The target is a putative ovule protein from lamiids.

Target sequence: MIASNYYPACPEPNKTLGLAPHSDHGGLTILMDNGIPGLQIKRSQTWYSVPSIPGTFVVNLGDYLEILSNGKYKSIEHRGVVNTEAACISVGVGHGPAMDAIVQPASPLIKEKSESAFRPIVYKDYIKAQQTTVKRGKSALHEIMTSFDD

Starting binder: MKDDYVQLNGVFKFIGNNIVFRFFSITDEGEYIEIFATIADKKNDEVYLLDEEDEDEDEEESEEEEEDQLWLAKYIYNVLKKEFSEIYYQ

Structure prediction before any mutation:
Amino acid sequence: MIASNYYPACPEPNKTLGLAPHSDHGGLTILMDNGIPGLQIKRSQTWYSVPSIPGTFVVNLGDYLEILSNGKYKSIEHRGVVNTEAACISVGVGHGPAMDAIVQPASPLIKEKSESAFRPIVYKDYIKAQQTTVKRGKSALHEIMTSFDD
Amino acid sequence: MKDDYVQLNGVFKFIGNNIVFRFFSITDEGEYIEIFATIADKKNDEVYLLDEEDEDEDEEESEEEEEDQLWLAKYIYNVLKKEFSEIYYQ
Repeated sequence: MIASNYYPACPEPNKTLGLAPHSDHGGLTILMDNGIPGLQIKRSQTWYSVPSIPGTFVVNLGDYLEILSNGKYKSIEHRGVVNTEAACISVGVGHGPAMDAIVQPASPLIKEKSESAFRPIVYKDYIKAQQTTVKRGKSALHEIMTSFDD
Repeated sequence: MKDDYVQLNGVFKFIGNNIVFRFFSITDEGEYIEIFATIADKKNDEVYLLDEEDEDEDEEESEEEEEDQLWLAKYIYNVLKKEFSEIYYQ
């Protein structure tokens, strides 16, 4: 059993969700919002505001989950929107595998006529690649895709 | 058809002993649409789809999509059990 106390390198409680565009390297990030919208997600080169749904917790899918799902469920490239007067209060909890775990697609998500969309990688090595890349967004994830070689 | 993967935003809410998950996507026009929903029954440790079943769908592809949706919801439910077990023992 892999220990469940892993999380993104930093806790995520802050008054806005990251100002710079990024995706989370873990499996998922759970946010409690205070009813004030502050999250934008990127789709097809365009940024969209995510509406706040009262009484709910938000679940953002991370890079680890995209790898596990063999690319079926995409990690969310997101950024925070700075509010000039009202504080945007979010408490986030991140989850991921053990740092020494090998990350690769889960067997049920690799369909009979398809292959693995990602090369296996040790999780800590993936995090290092993500943190040291000069490109932004999801570039580290793209580097380990089996169909995305330069 | 089975390549209708989406960039999903999930939300969940506690209702009694259940956790309701709703999964949304944003279209290219910026519309926020619900794709599917599930319920996790904490008492019985089970997860079910809450979507309306449609007789017009191809059964084989519909079953595969349901399996994937349940896989995702079960993954999230298991994370919540592990990460929140000490907080939600009420």

All structures and binding outcomes here were computed rather than measured.

Trial 1 made two swaps in the starting binder, Val6Asn and Gly10Pro. Val6 had only grazed the target's Lys72, Tyr73 and Lys74, while Gly10 formed a backbone hydrogen bond with the target's Val59. The pair was predicted to be advantageous and became the template, the best design so far. Asn6 lay against Lys72 and bonded backbone to backbone with Lys74. Pro10 kept glycine's bond and added nonpolar contact with the target's Val59 and Leu61, so either swap could have helped.

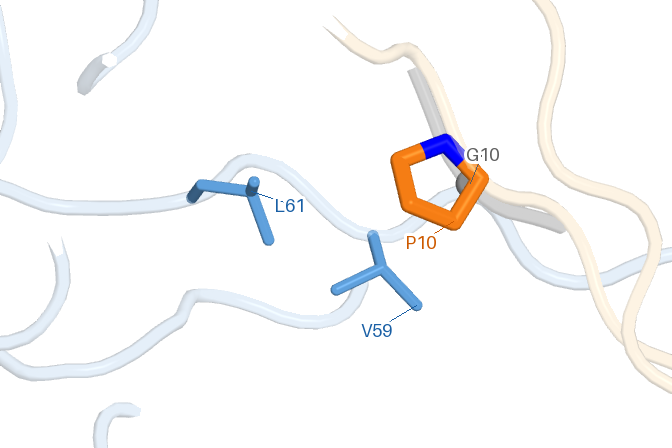
Gly10Pro beside the target's Val59 and Leu61, with the old side chain gray, the new one orange and target residues blue. Dashes in these pictures mark polar contacts in a single prediction; the description keeps to bonds found in a majority of the models.

Trial 2 combined Phe12Met, Asp28Glu and Asp68Trp. Phe12 had rested on the target's Ile30, Phe57 and Val59. Asp28 had a salt bridge to the target's Arg43, and Asp68 had bridges to its Lys72 and Lys111. The prediction was severely damaging. The binder shifted, and although Trp68 spread over target residues including Tyr73 and Leu109, Met12 and Glu28 held no steady contact. The added bulk apparently could not replace the lost anchors.

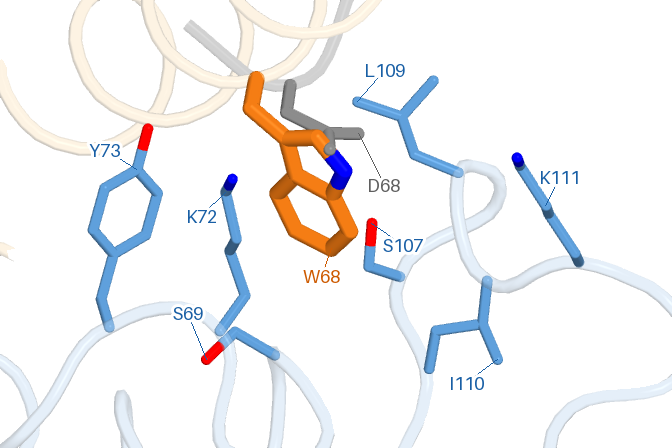
Asp68Trp with the target's Lys72, Tyr73, Leu109, Lys111 and their neighbors.

Trial 3 tested Lys13Arg and Ile26Val. Lys13 had brushed the target's Gly55, and Ile26 sat against its Ile41 and Tyr48. These swaps were predicted to be highly damaging, leaving no reliable binding pose. Valine may be too short for that patch, though the contacts hardly explain so large an effect.

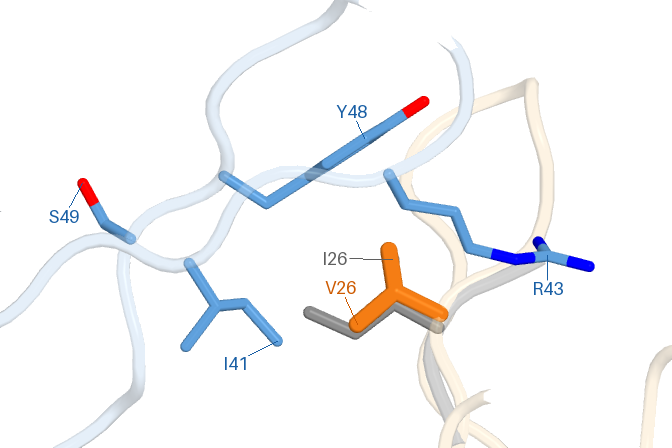
Ile26Val near the target's Ile41, Arg43 and Tyr48.

In trial 4, Phe12Pro and Asp28Gln replaced the strand residue bonded to the backbone of the target's Phe57 and the loop residue paired with its Arg43. Severe damage was predicted, and the binder could not be placed with confidence. Proline lacks the amide hydrogen used in strand pairing, and glutamine has no charge, so both were plausible culprits.

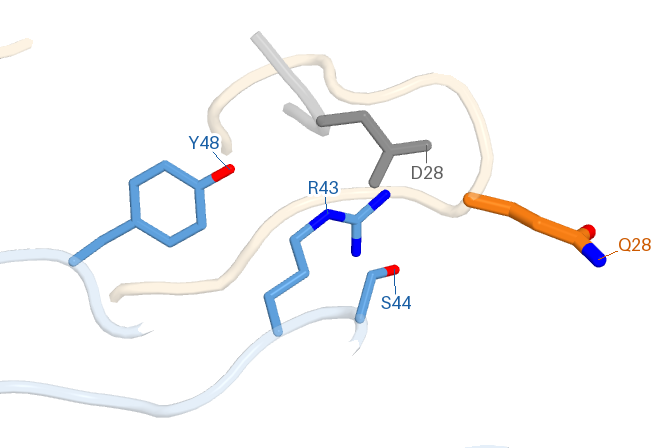
Asp28Gln laid onto the template's pose, near the target's Arg43, Ser44 and Tyr48.

Trial 5 brought Asp68Asn and Val79Ile to the binder's second helix, where Asp68 bridged the target's Lys72 and Lys111 and Val79 touched its Leu28 and His95. The result was predicted to be very damaging. Ile79 kept the same partners, and Asn68 still touched Lys72, but the salt bridges were gone. That made the missing charge the likelier cause.

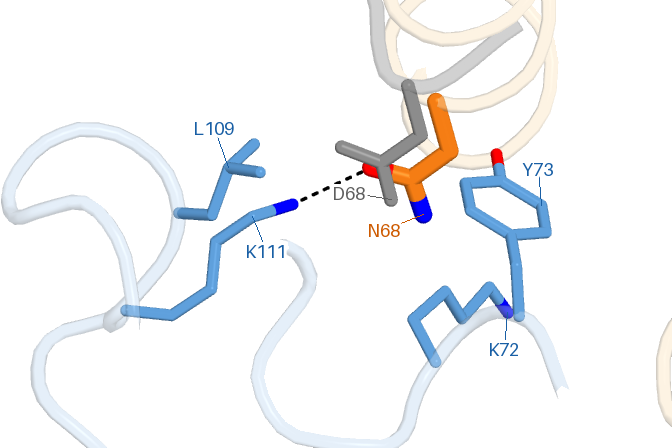
Asp68Asn with the target's Lys72, Tyr73, Leu109 and Lys111.

Trial 6 tried Tyr75Ile, Leu80Met and Gln90Thr. Tyr75 had nestled against the target's Leu28, Leu65 and Leu68 and hydrogen-bonded to its His95. Leu80 touched the target's Ile30, and Gln90 had no steady partner. Together they were predicted to be badly damaging, and no dependable pose emerged. Isoleucine probably could not cover the leucines as the ring had.

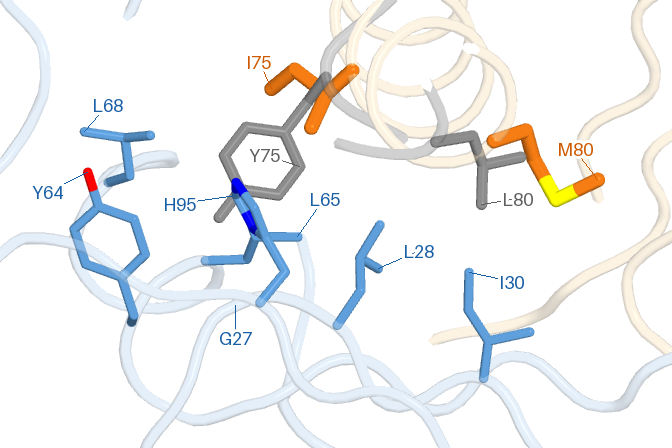
Tyr75Ile and Leu80Met near the target's Leu28, Ile30, Leu65, Leu68 and His95.

Trial 7 paired Ile26Val with Asp68Asn, altering the contact with the target's Ile41 and Tyr48 and the bridges to its Lys72 and Lys111. This was predicted to be severely damaging, with the binder's placement uncertain. Both swaps had appeared in earlier setbacks, and together they may have loosened separate parts of the interface.

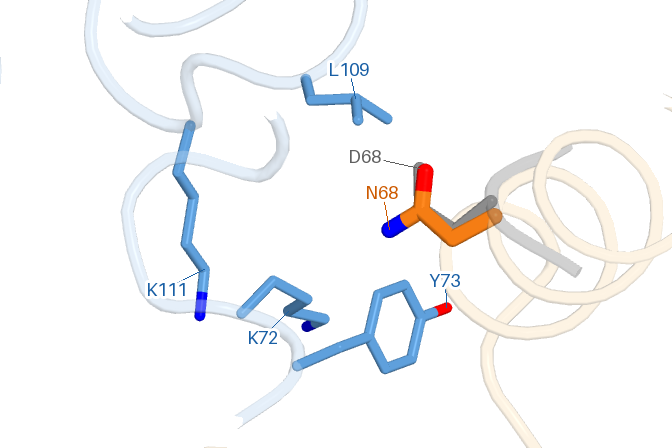
Asp68Asn shown with the target's Lys72, Tyr73, Leu109 and Lys111.

Trial 8 introduced Thr27Asp and Ser85Ile. Thr27 had skimmed the target's Arg43 and Tyr48, while Ser85 made no lasting contact. The pair was predicted to be heavily damaging. The binder moved, leaving Asp27 grazing the target's Lys72 and Ile85 without a partner. The contacts did not explain why.

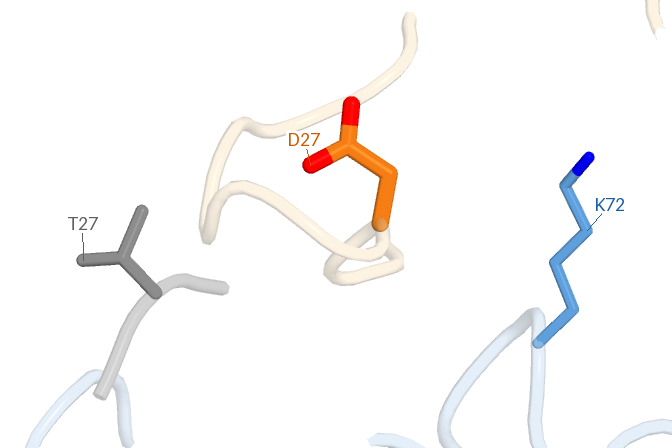
Thr27Asp near the target's Lys72, with the old binder laid onto the new pose.

Trial 9 made Glu64Met and Phe84Leu. Glu64 had formed a salt bridge with the target's Lys111, and Phe84 had no steady contact in the template. The predicted effect was very damaging, with no trustworthy pose. Losing an acid beside the target's lysines may have contributed.

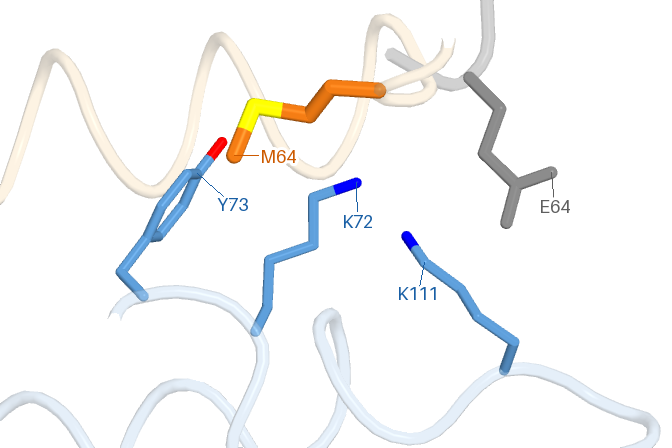
Glu64Met laid onto the template's pose, near the target's Lys72, Tyr73 and Lys111.

Trial 10 joined Asn6Asp to Glu64Trp. Asn6 had touched the target's Lys72 and bonded to the backbone of its Lys74, while Glu64 paired with its Lys111. These swaps were predicted to be severely damaging, and the binder found no convincing position. Tryptophan, like methionine, cannot form the salt bridge, although Asp6 could have shared the blame.

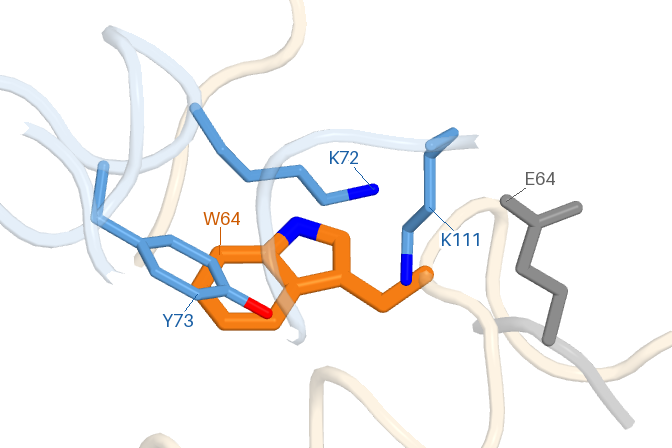
Glu64Trp laid onto the template's pose, near the target's Lys72, Tyr73 and Lys111.

Trial 11 used Asp68Ala and Phe84Leu, changing the acid between the target's Lys72 and Lys111 and a loop residue with no firm partner. Heavy damage was predicted. In a shifted pose, Leu84 reached the target's Phe57, but Ala68 retained only contact with Lys72. Every replacement of Asp68 had removed its charge and fared badly, suggesting that the acid mattered, though none was tested alone.

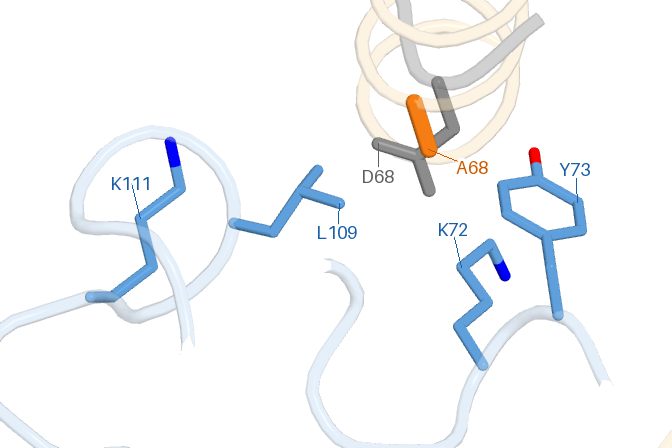
Asp68Ala with the target's Lys72, Tyr73, Leu109 and Lys111.

Trial 12 tested Glu65Lys and Val79Ala. Glu65 had a salt bridge to the target's Lys72, and Val79 leaned on its Leu28 and His95. The combination was predicted to be highly damaging and gave no reliable pose. Lys65 would be expected to repel Lys72, while alanine would offer less nonpolar surface.

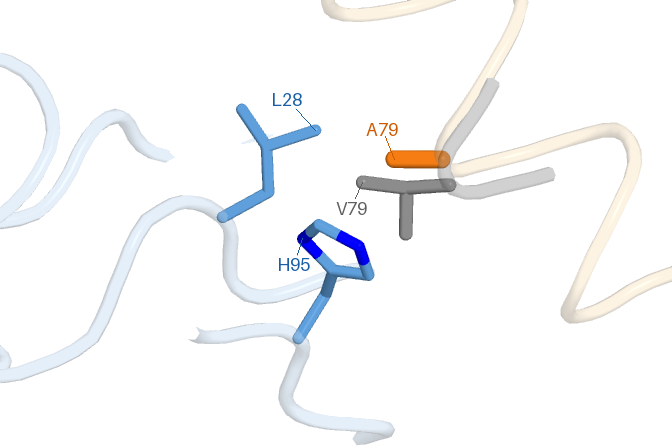
Val79Ala beside the target's Leu28 and His95.

Trial 13 combined Phe24Tyr, Thr27Asn and Phe84Met. Phe24 had touched the target's Ile53, Thr27 had brushed its Arg43 and Tyr48, and Phe84 lacked a steady partner. The set was predicted to be advantageous and became the new template. Tyr24 lost its contact and Asn27 only grazed Arg43, but Met84 settled onto the target's Ile30 and Val93, and the binder's Ile87 also reached Ile30. Methionine's flexible, unbranched chain may have suited this patch better than phenylalanine or leucine, though its effect was not isolated.

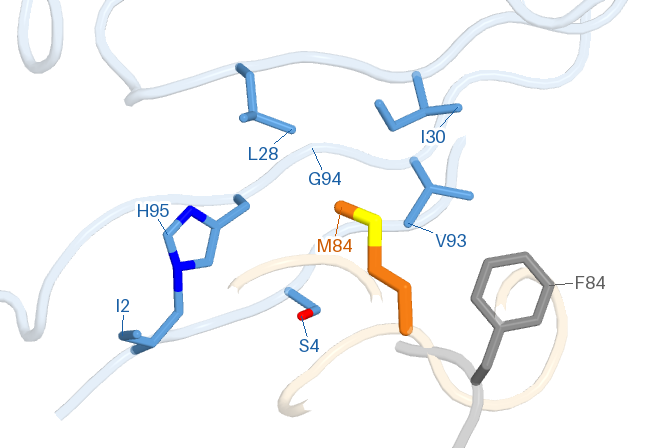
Phe84Met near the target's Ile30, Val93, Gly94 and His95.

Trial 14 made Gln7Arg and Asn9Ile. Gln7 had touched the target's Ile76 and hydrogen-bonded to the backbone of its Lys42, while Asn9 barely reached its Ile41 and Ile76. Predicted to be advantageous, both swaps joined the template. Ile9 packed against Ile41, and Arg7 lay along the target's Arg43 and Lys74. The added packing, with a new salt bridge from the binder's Asp4 to Arg43, may have outweighed Arg7's closeness to the positive charges of the target's Arg43 and Lys138.

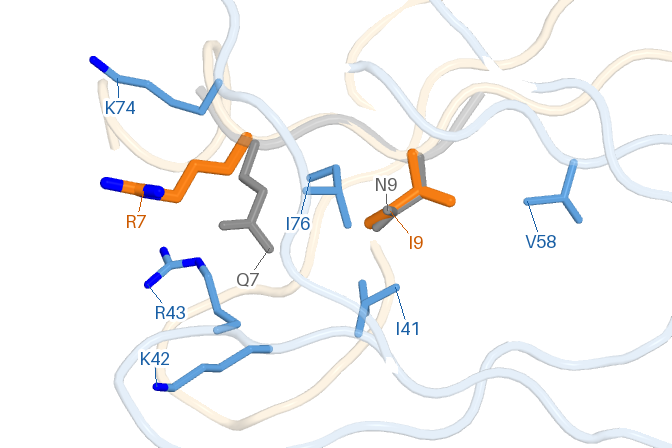
Gln7Arg and Asn9Ile near the target's Ile41, Lys42, Arg43, Lys74 and Ile76.

Trial 15 tried Phe12Val and Glu65Tyr. Phe12 had covered the target's Ile30, Phe57 and Val59, and Glu65 had paired with its Lys72. The swaps were predicted to be damaging. Val12 kept the backbone bond and packing with Phe57 but lost Ile30 and Val59, and Tyr65 scarcely met Lys72. Reduced packing and the missing salt bridge could each have played a part.

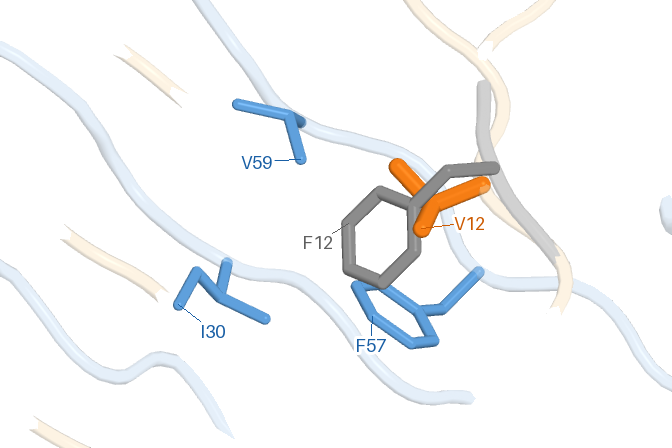
Phe12Val with the target's Ile30, Phe57 and Val59.

Trial 16 grouped Arg7Lys, Asp28Arg and Tyr75Gln. Arg7 had rested on the target's Arg43 and Lys74, Asp28 bridged to Arg43, and Tyr75 lay on the target's Leu28, Leu65 and Leu68. The prediction came out damaging. Lys7 kept only Lys74, and Gln75 only Leu65, while Arg28 brought a like charge close to Arg43. Repulsion and poorer coverage of the leucines were both likely costs.

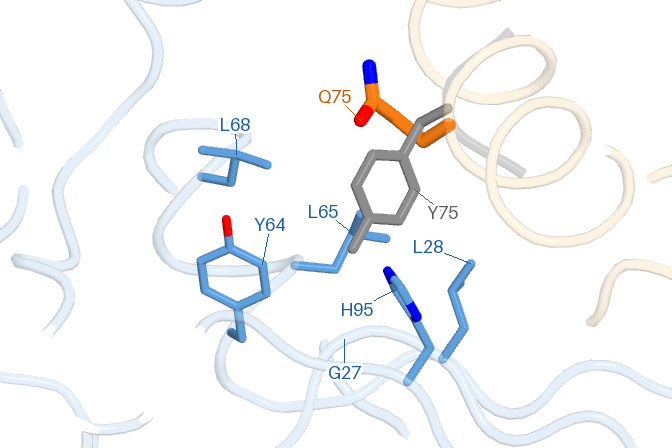
Tyr75Gln near the target's Leu28, Tyr64, Leu65 and Leu68.

Trial 17 paired Asn6Gln, at the contact with the target's Lys72 and Lys74, with Phe12Leu, over its Ile30, Phe57 and Val59. This was predicted to be damaging. Gln6 added hydrogen bonds to the backbone of the target's Gly71 and Lys72, but Leu12 lost Ile30, as did the binder's Met84. Of the residues tried at position 12, only phenylalanine reached Ile30, which may explain why no design replacing it improved.

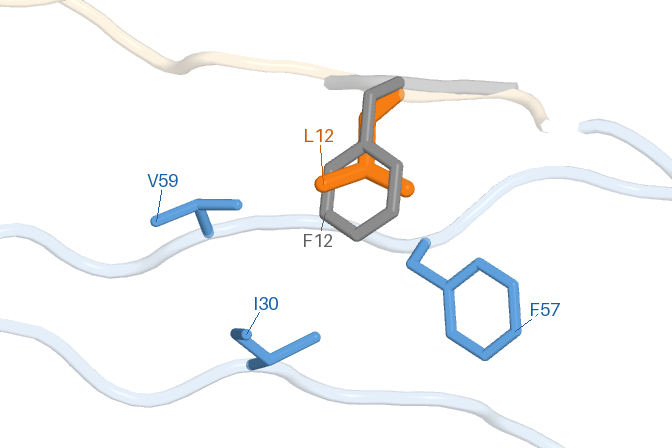
Phe12Leu with the target's Ile30, Phe57 and Val59.

The best design overall came from trial 14 and carried Val6Asn, Gln7Arg, Asn9Ile, Gly10Pro, Phe24Tyr, Thr27Asn and Phe84Met. It was predicted to be far better than the starting binder, with a confidently modelled interface.

Final binder: MKDDYNRLIPVFKFIGNNIVFRFYSINDEGEYIEIFATIADKKNDEVYLLDEEDEDEDEEESEEEEEDQLWLAKYIYNVLKKEMSEIYYQ

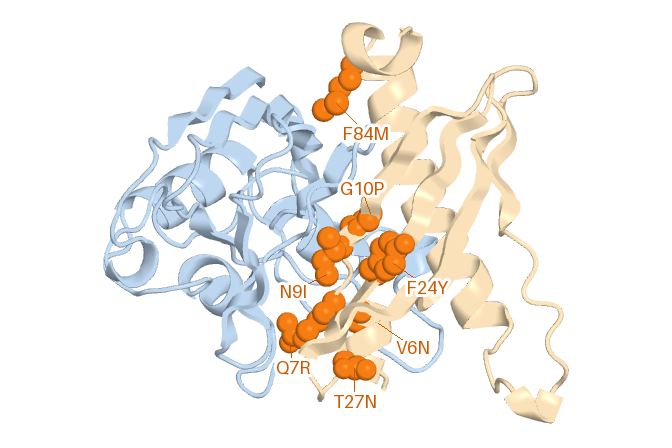
The final complex, with the target pale blue, the binder pale orange and side chains that differ from the start as orange spheres.

Because swaps always came in groups, the lessons for single positions remain inferences. The predictions favored a binder strand paired with the backbone of the target's Phe57 and Val59, with proline at binder position 10 and phenylalanine at 12. They favored nonpolar cover from the binder's Ile9 and Ile26 on the target's Ile41, from Met84 on its Ile30 and Val93, and from Tyr75 on its Leu28, Leu65 and Leu68, beside the untested Trp71 and Leu72. Acids were preferred at binder position 28, facing the target's Arg43, and at 64, 65 and 68, facing its Lys72 and Lys111. The predictions argued against neutralizing or reversing those charges, lengthening Asp28, or shrinking the side chains at binder positions 12, 26, 75 and 79.